The starting design is a nanobody that sits against two helices of its target, a tail assembly chaperone, and also reaches the target's basic C-terminal stretch.

Target: MANPIKGEIAFDADGTPYKLVFDFNAIVAIEEEFDIKMEDLGEVMGAKASSFRKVFQIGLQRFHDDVTEEEAGDIITAVGTAEASQLITRAFQASFPATEAGNTNARPQKAKGRRTG

Starting nanobody: QVQLVESGGGVVQTGDSLMLSCTVSGHTSGIIQMGWFRQTPRKQREFVAAITTIIGLKIYGNSVKGRFTVSRDNAKNMVYLRMNSLKPEDTAVYFCAVDTGESTSTTISDVDYYWGQGTQVTVSS

Structure prediction before any mutation:
Amino acid sequence: MANPIKGEIAFDADGTPYKLVFDFNAIVAIEEEFDIKMEDLGEVMGAKASSFRKVFQIGLQRFHDDVTEEEAGDIITAVGTAEASQLITRAFQASFPATEAGNTNARPQKAKGRRTG
Amino acid sequence: QVQLVESGGGVVQTGDSLMLSCTVSGHTSGIIQMGWFRQTPRKQREFVAAITTIIGLKIYGNSVKGRFTVSRDNAKNMVYLRMNSLKPEDTAVYFCAVDTGESTSTTISDVDYYWGQGTQVTVSS
């Protein structure tokens, strides 16, 4: 289990450990690659598998600068597309944490998505 | 508190399309993803689709990929599910779900969500 150091998300693919992070340089790389606003990145990723793969590769660059696009695609295959999407989501959440959590209700009314029990 | 109200459910025929809507209100700051789950009486609640708020990434369950589309309207705090090529197996109560980011799980079904009341979709053969 990774000790998350601001924005990194650890995972395993076929027995190999990886870390995913969208630091400032990753954000710049994404903007240069796609020439889009960050809020529109998900549509680009959903429209083309090559775009999804490129974003995943960029998220690996900080800790795995030798991973090629093809290798990133193999990693996505190993973990599955839905899991890769969730990893990206958590990595972006970790880089853009909510800043308006000052007034919280102390009574949680949440439940897991899957029934447990 | 977050309040979620679904609409758009109903009875349709196999092959039809239907669009569900969910209005999200209350304390909506900090929402990181919004989406849909569905449930039948004999099965666990199943992930259907979600859209993330930072980059707009759309995530789909395997059983609906290619047939369903999730979308959002940030100005109105609404999330939508367009369901095409409906099958009897899609018959379920569909729940709107909102993730405010407190869970650390990377498994989408294990995240803690706020839930709507559900809307019934029935697909006749």
């Amino acid at each position: 289990m990774a000790n998350p150091i601001k924005g990194e998300i650890a995972f395993d693919a076929d027995g190999t450990p990886y870390k995913l992070v969208f630091d400032f340089n990753a954000i710049v790389a994404i903007e240069e690659e796609f020439d889009i606003k960050m809020e529109d990145l998900g549509e680009v990723m959903g429209a083309k598998a090559s775009s999804f793969r490129k974003v995943f590769q960029i998220g690996l660059q900080r800790f795995h600068d030798d991973v090629t696009e093809e290798e990133a695609g193999d990693i996505i295959t190993a973990v599955g597309t839905a899991e890769a999407s969730q990893l990206i989501t958590r990595a972006f959440q970790a880089s853009f944490p909510a800043t308006e959590a000052g007034n919280t209700n102390a009574r949680p009314q949440k439940a897991k998505g899957r029934r447990t029990g | 508190q977050v309040q979620l109200v679904e609409s758009g459910g109903g009875v349709v025929q196999t092959g039809d399309s239907l669009m569900l809507s969910c209005t999200v209100s209350g304390h909506t700051s900090g929402i990181i993803q919004m989406g849909w789950f569905r449930q039948t009486p004999r099965k666990q609640r199943e992930f259907v689709a979600a859209i993330t708020t930072i980059i707009g990434l759309k995530i789909y369950g395997n059983s609906v990929k290619g047939r369903f589309t999730v979308s959002r309207d940030n100005a109105k705090n609404m999330v939508y599910l367009r369901m095409n090529s409906l099958k009897p197996e899609d018959t379920a109560v569909y729940f709107c779900a909102v993730d405010t980011g407190e869970s650390t799980s990377t498994t989408i079904s294990d995240v803690d969500y706020y839930w709507g009341q559900g809307t019934q979709v029935t697909v006749s053969s």

Numbering is sequential along each chain, with no antibody scheme. The binder's CDR2 lays I54, I55 and L57 on a largely hydrophobic target patch that includes M38, L41, M45, F92 and F96. In CDR1, I32 rests on target Q93. CDR3 pairs D99 with target R90 and, along with some framework residues, holds the C-terminal stretch. All structures and binding effects here are computed, not measured, and may be mistaken.

Carrying G56->K and E102->R, the binder is predicted to bind better than the starting design. K56, like the glycine, only grazes target E39, G42 and E43, though a positive charge may suit that acidic edge. Position 102 gives up its salt bridge to target K110, and the binder shifts, shedding contacts with the C-terminal stretch and gaining a hydrogen bond to target Q86. Either substitution could be responsible, and both enter the current lead.

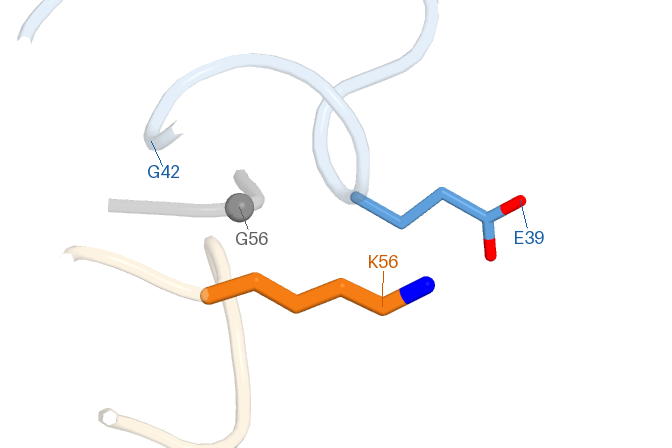
G56->K beside target E39 and G42, with the old side chain in gray, the new one in orange and target residues in blue. In every panel, a dashed line is a polar contact in that particular model; the description keeps to bonds found in a majority of the models.

I54->T with V111->D is evaluated next, and the predicted effect is strongly unfavorable. In the lead, I54 lies against target F92, Q93 and F96, while V111 just brushes target Q86 and R90. The variant cannot be placed reliably, so I can only suspect that a small polar threonine serves the phenylalanines poorly.

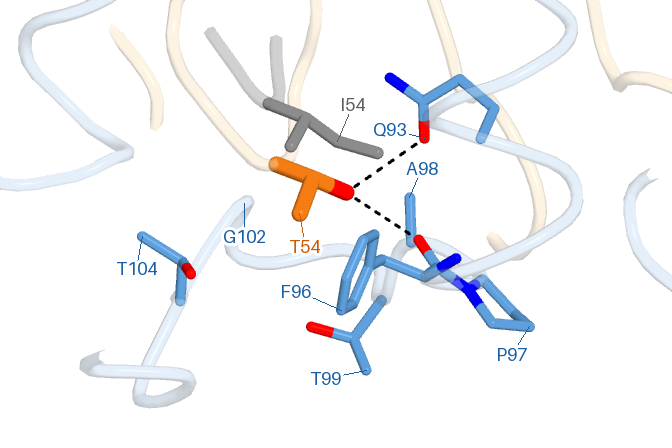
I54->T, shown with target residues including Q93, F96 and P97.

I54->L with S109->N is likely an improvement. Leucine keeps a hydrophobic side chain against target F92 and Q93, though it lets go of F96 here, and position 109 has no stable partner before or after. The pose adjusts, bringing binder T106 onto target I9 and R90, and binder I108 onto target E83, so the gain may be indirect. This design becomes the current lead.

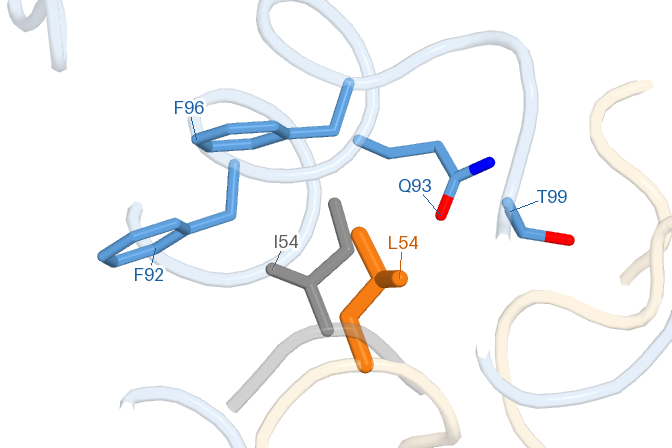
I54->L near target F92, Q93 and F96.

So, I32->R with D99->S versus the current lead: the variant is predicted to bind far more weakly. It replaces both the isoleucine on target Q93 and the aspartate paired with target R90, and no dependable pose emerges. Removing an acid while adding a base near that arginine is plausibly costly.

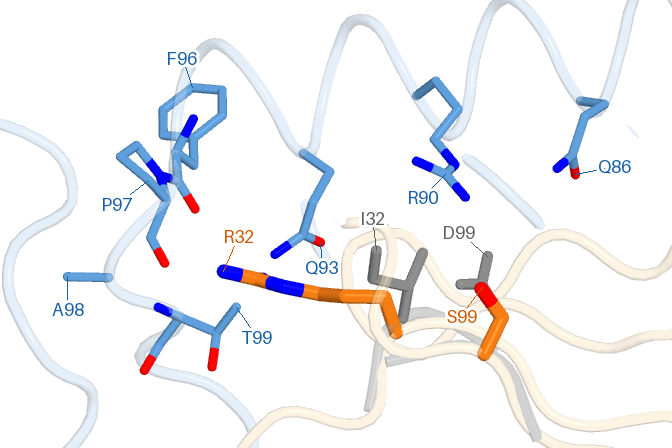
I32->R and D99->S laid onto the lead's pose, with target Q86, R90 and Q93.

With I32->M and I59->T, modelled binding is severely impaired relative to the lead. Methionine keeps target Q93 and adds R90, while threonine stays on target A82 and trades packing against S85 for a hydrogen bond. Both look reasonable locally, but the binder moves and CDR3 loses its packing on target I9, R90 and E83, which may matter more.

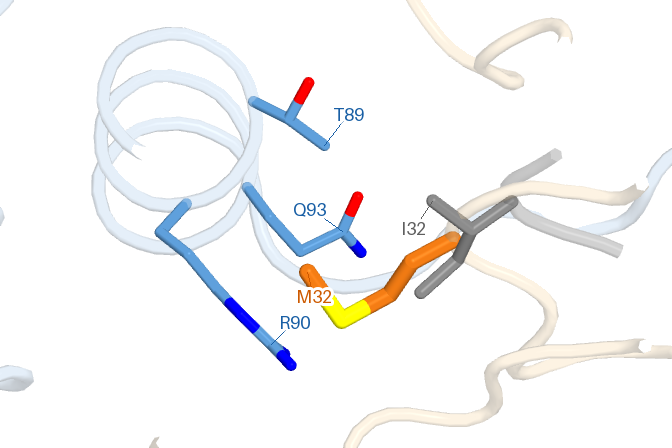
I32->M beside target T89, R90 and Q93.

For T52->S with T104->V, the computed call is favorable. Serine sits on target T89 as threonine did, and position 104, previously without a steady partner, now skims target R90. Those small changes explain little, but binder I32 also gains packing on target R90, and binder T106 gains a backbone hydrogen bond to target Q86 while leaving I9. The loops may simply settle better. Both substitutions join the current lead.

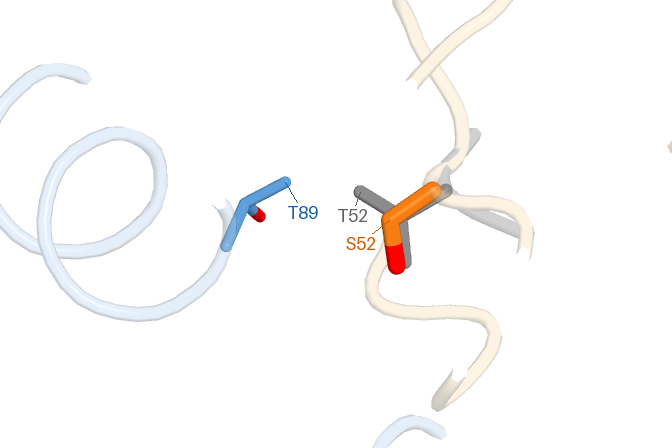
T52->S against target T89.

L57->I with S105->Y is likely a major setback. L57 spans target G42, M45, S85 and I88, whereas isoleucine, branching closer to the backbone, reaches only M45 and I88. Tyrosine meanwhile loses the backbone hydrogen bond that S105 makes with target R90. Either loss could account for the drop.

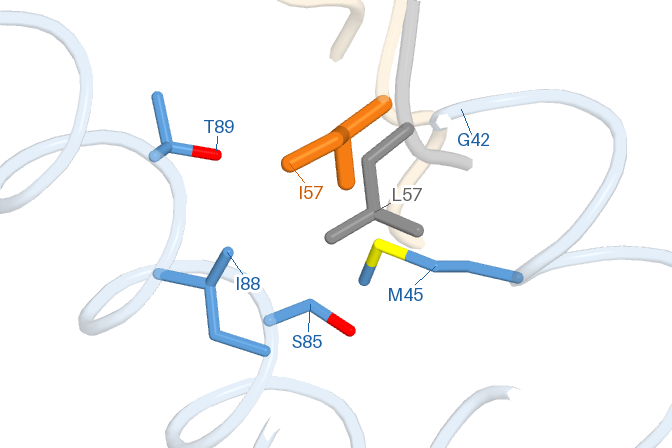
L57->I among target G42, M45, S85 and I88.

Set against the current lead, the design with G101->Y and Y113->F is expected to bind much more weakly. Glycine only grazes target R90, and the much larger tyrosine adds just glancing contact with target Q93 and A94. Position 113 loses its faint touch on target Q86. The pose shifts and CDR3 hydrogen bonds to target R90 and Q86 disappear, perhaps because the loop must rearrange around the new ring.

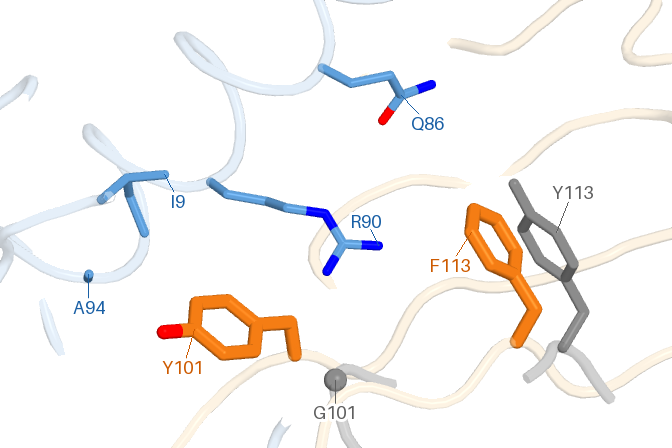
G101->Y and Y113->F with target I9, Q86, R90 and A94.

Carrying S29->H and I32->T, the binder falls far below the lead in predicted binding. Position 29 is marginal either way, near target A98. Threonine at 32 keeps target Q93 but not R90, and in the shifted pose binder T106 loses its hold on target Q86 and R90. A looser fit around the arginine may contribute.

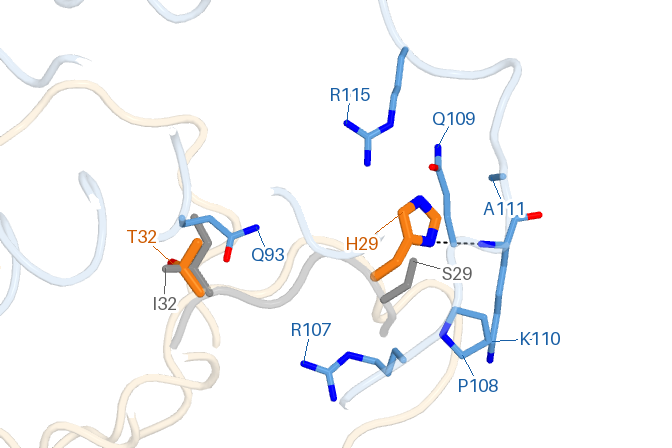
S29->H and I32->T, with the old binder laid onto the new pose and target residues including Q93, R107 and P108.

When I32->P and Q33->V are assessed together, the prediction is strongly unfavorable. Proline retains the contacts with target R90 and Q93, but valine swaps a hydrogen bond to target Q86 for packing on T89. The binder shifts, picking up contacts elsewhere while its S105 loses the hydrogen bond to target R90. The lost bonds or proline's backbone restraint could be to blame.

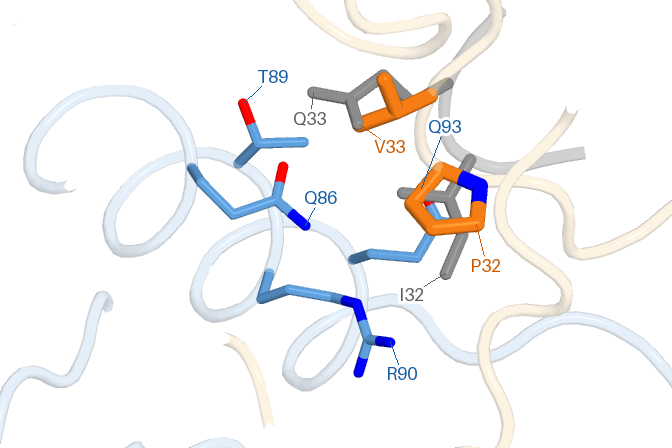
I32->P and Q33->V, with the old binder laid onto the new pose, beside target Q86, T89, R90 and Q93.

S52->R with S105->T is predicted to be a large step backward. In the lead, S52 sits against target T89 and S105 makes its backbone hydrogen bond with target R90. The variant has no trustworthy pose to inspect, but arginine may be too large for a site that accommodates serine or threonine.

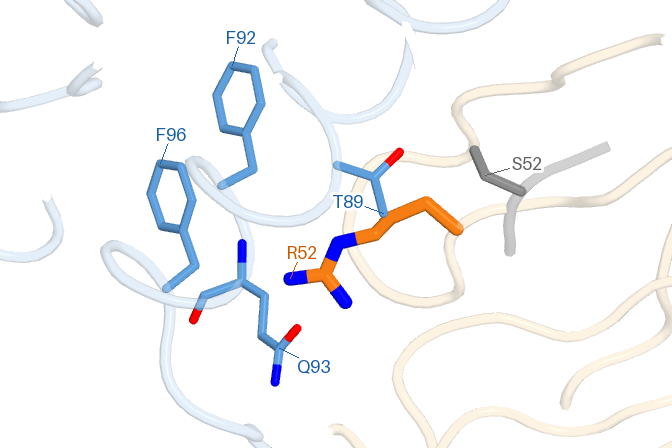
S52->R near target T89, F92, Q93 and F96.

Now L57->P and I59->N versus the current lead: the variant is modelled as a far weaker binder. L57 normally bridges the two target helices, and I59 covers target A82, S85 and Q86. Where the variant sits is uncertain, but these substitutions remove hydrophobic surface, and proline may also distort CDR2.

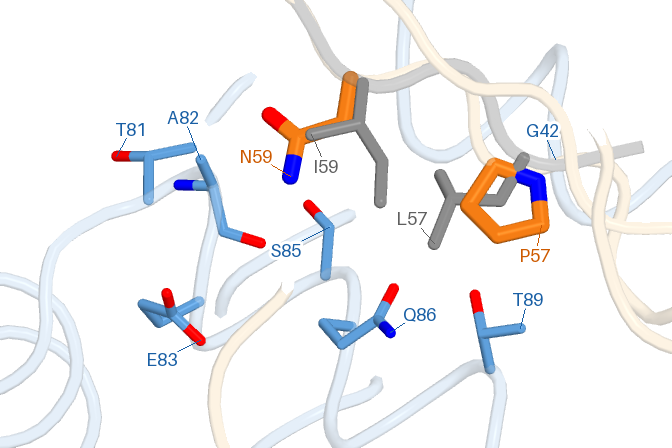
L57->P and I59->N laid onto the lead's pose, with target G42, A82, S85 and Q86.

With I55->W and K56->H, expected binding is greatly impaired. Tryptophan keeps target M38, F92 and the backbone hydrogen bond with G42, but exchanges L41 for E39 and F96. Histidine still skims target G42, without lysine's light contact with the neighboring glutamates. Binder S52 and L57 both lose packing as the pose moves, suggesting that the bulky indole may lever CDR2 out of place.

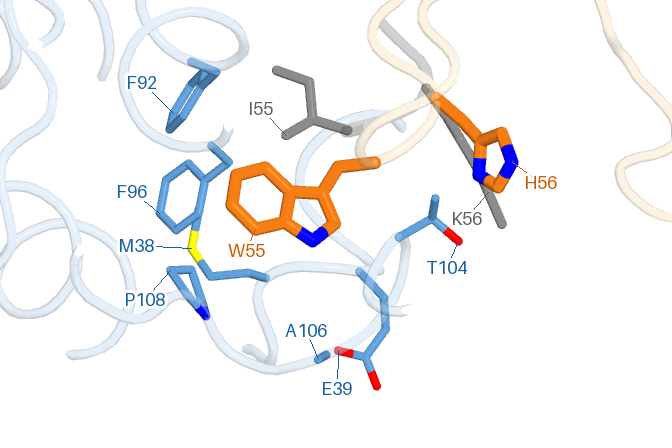
I55->W and K56->H with target M38, E39, F92 and F96.

The computed verdict on S52->T with I59->Y is neutral. The restored threonine still meets target T89, and tyrosine keeps target A82 and S85 while replacing packing on Q86 with a hydrogen bond. Elsewhere, binder T106 regains target I9 but loses its bond to Q86, and binder I32 leaves target R90. Position 59 appears to have room for a ring, but the lead stays as it is.

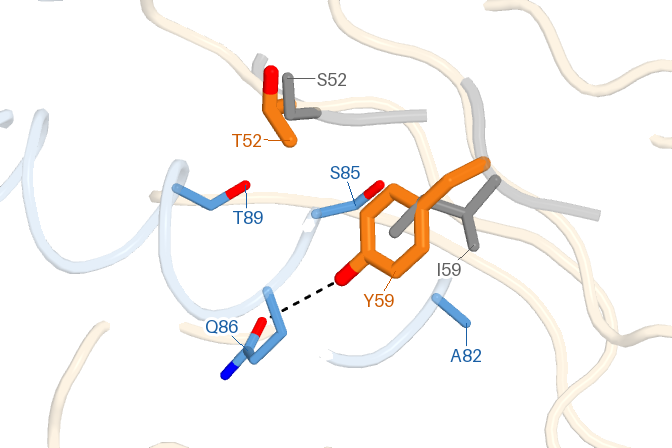
I59->Y and S52->T beside target A82, S85, Q86 and T89.

T107->S with I108->L is likely a wash. Serine turns a glancing contact with target E83 into a hydrogen bond, and leucine reproduces isoleucine's contacts with target A82, E83 and Q86. The extra bond may gain little in competition with water, and neither substitution is kept.

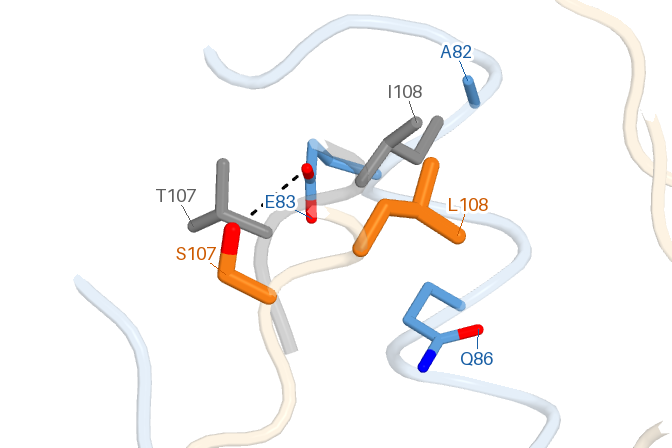
I108->L and T107->S against target A82, E83 and Q86.

So, I55->H with Y113->W versus the current lead: predicted binding is far weaker. Histidine keeps target M38, F92 and the backbone bond with G42, and adds a hydrogen bond to the M38 backbone, but it loses target L41. Position 113 leaves target Q86 for a backbone hydrogen bond with target Q109. As the pose changes, binder S52 comes off target T89 and binder L54 off target F92. Both rings tried at 55 miss L41 and accompany a loosening of CDR2, which suggests a site shaped for an aliphatic side chain, though neither is tested alone.

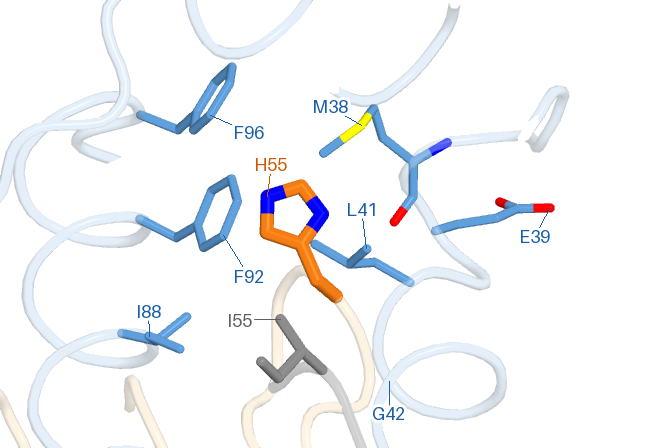
I55->H among target residues including M38, L41, G42 and F92.

Carrying I32->V and T107->E, the binder is impaired in modelled binding relative to the lead. The shorter valine holds target Q93 but loses R90. Glutamate, like threonine, hardly meets target E83, though it brings a like charge nearby. CDR3 also loses a hydrogen bond to target Q86 and packing on A82, and the two substitutions' effects cannot be separated.

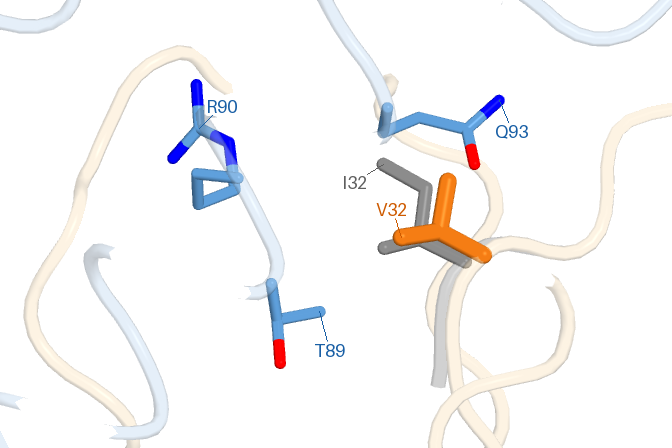
I32->V beside target T89, R90 and Q93.

The best design overall carries T52->S, I54->L, G56->K, E102->R, T104->V and S109->N. It is predicted to bind far better than the starting nanobody, and its interface is modelled with confidence.

Final nanobody: QVQLVESGGGVVQTGDSLMLSCTVSGHTSGIIQMGWFRQTPRKQREFVAAISTLIKLKIYGNSVKGRFTVSRDNAKNMVYLRMNSLKPEDTAVYFCAVDTGRSVSTTINDVDYYWGQGTQVTVSS

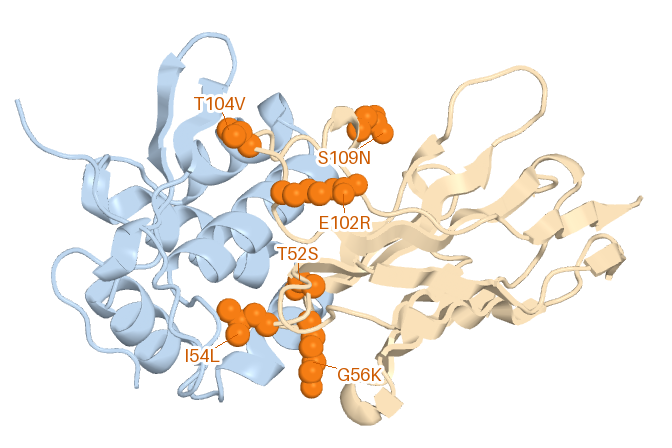
The whole final complex, with the target in pale blue, the binder in pale orange and the side chains that differ from the start as orange spheres.

Against this target, the predictions favor a binder that grips the two helices, with no apparent need for the C-terminal stretch. They favor aliphatic side chains in CDR2: L54 on target F92 and F96, I55 on target M38, L41 and F92 with its backbone bonded to target G42, and L57 between the helices. Position 52 suits a small serine or threonine against target T89. Around target A82 and Q86 there seems to be more latitude, with isoleucine or tyrosine at 59 and isoleucine or leucine at 108.

The polar side of the interface centers on target R90 and Q86. The favored arrangement gives R90 a salt bridge from binder D99 and backbone hydrogen bonds from binder S103 and S105, while binder Q33 and the T106 backbone bond to Q86. Isoleucine at 32 covers target R90 and Q93, and every design that replaces it is predicted to do worse. Because the substitutions all come in pairs, single-position lessons remain inferences, but the predictions argue against rings at 55, small polar side chains at 54 or 59, proline at 32 or 57, bulky residues at 52, 101 or 105, and losing the acid at 99.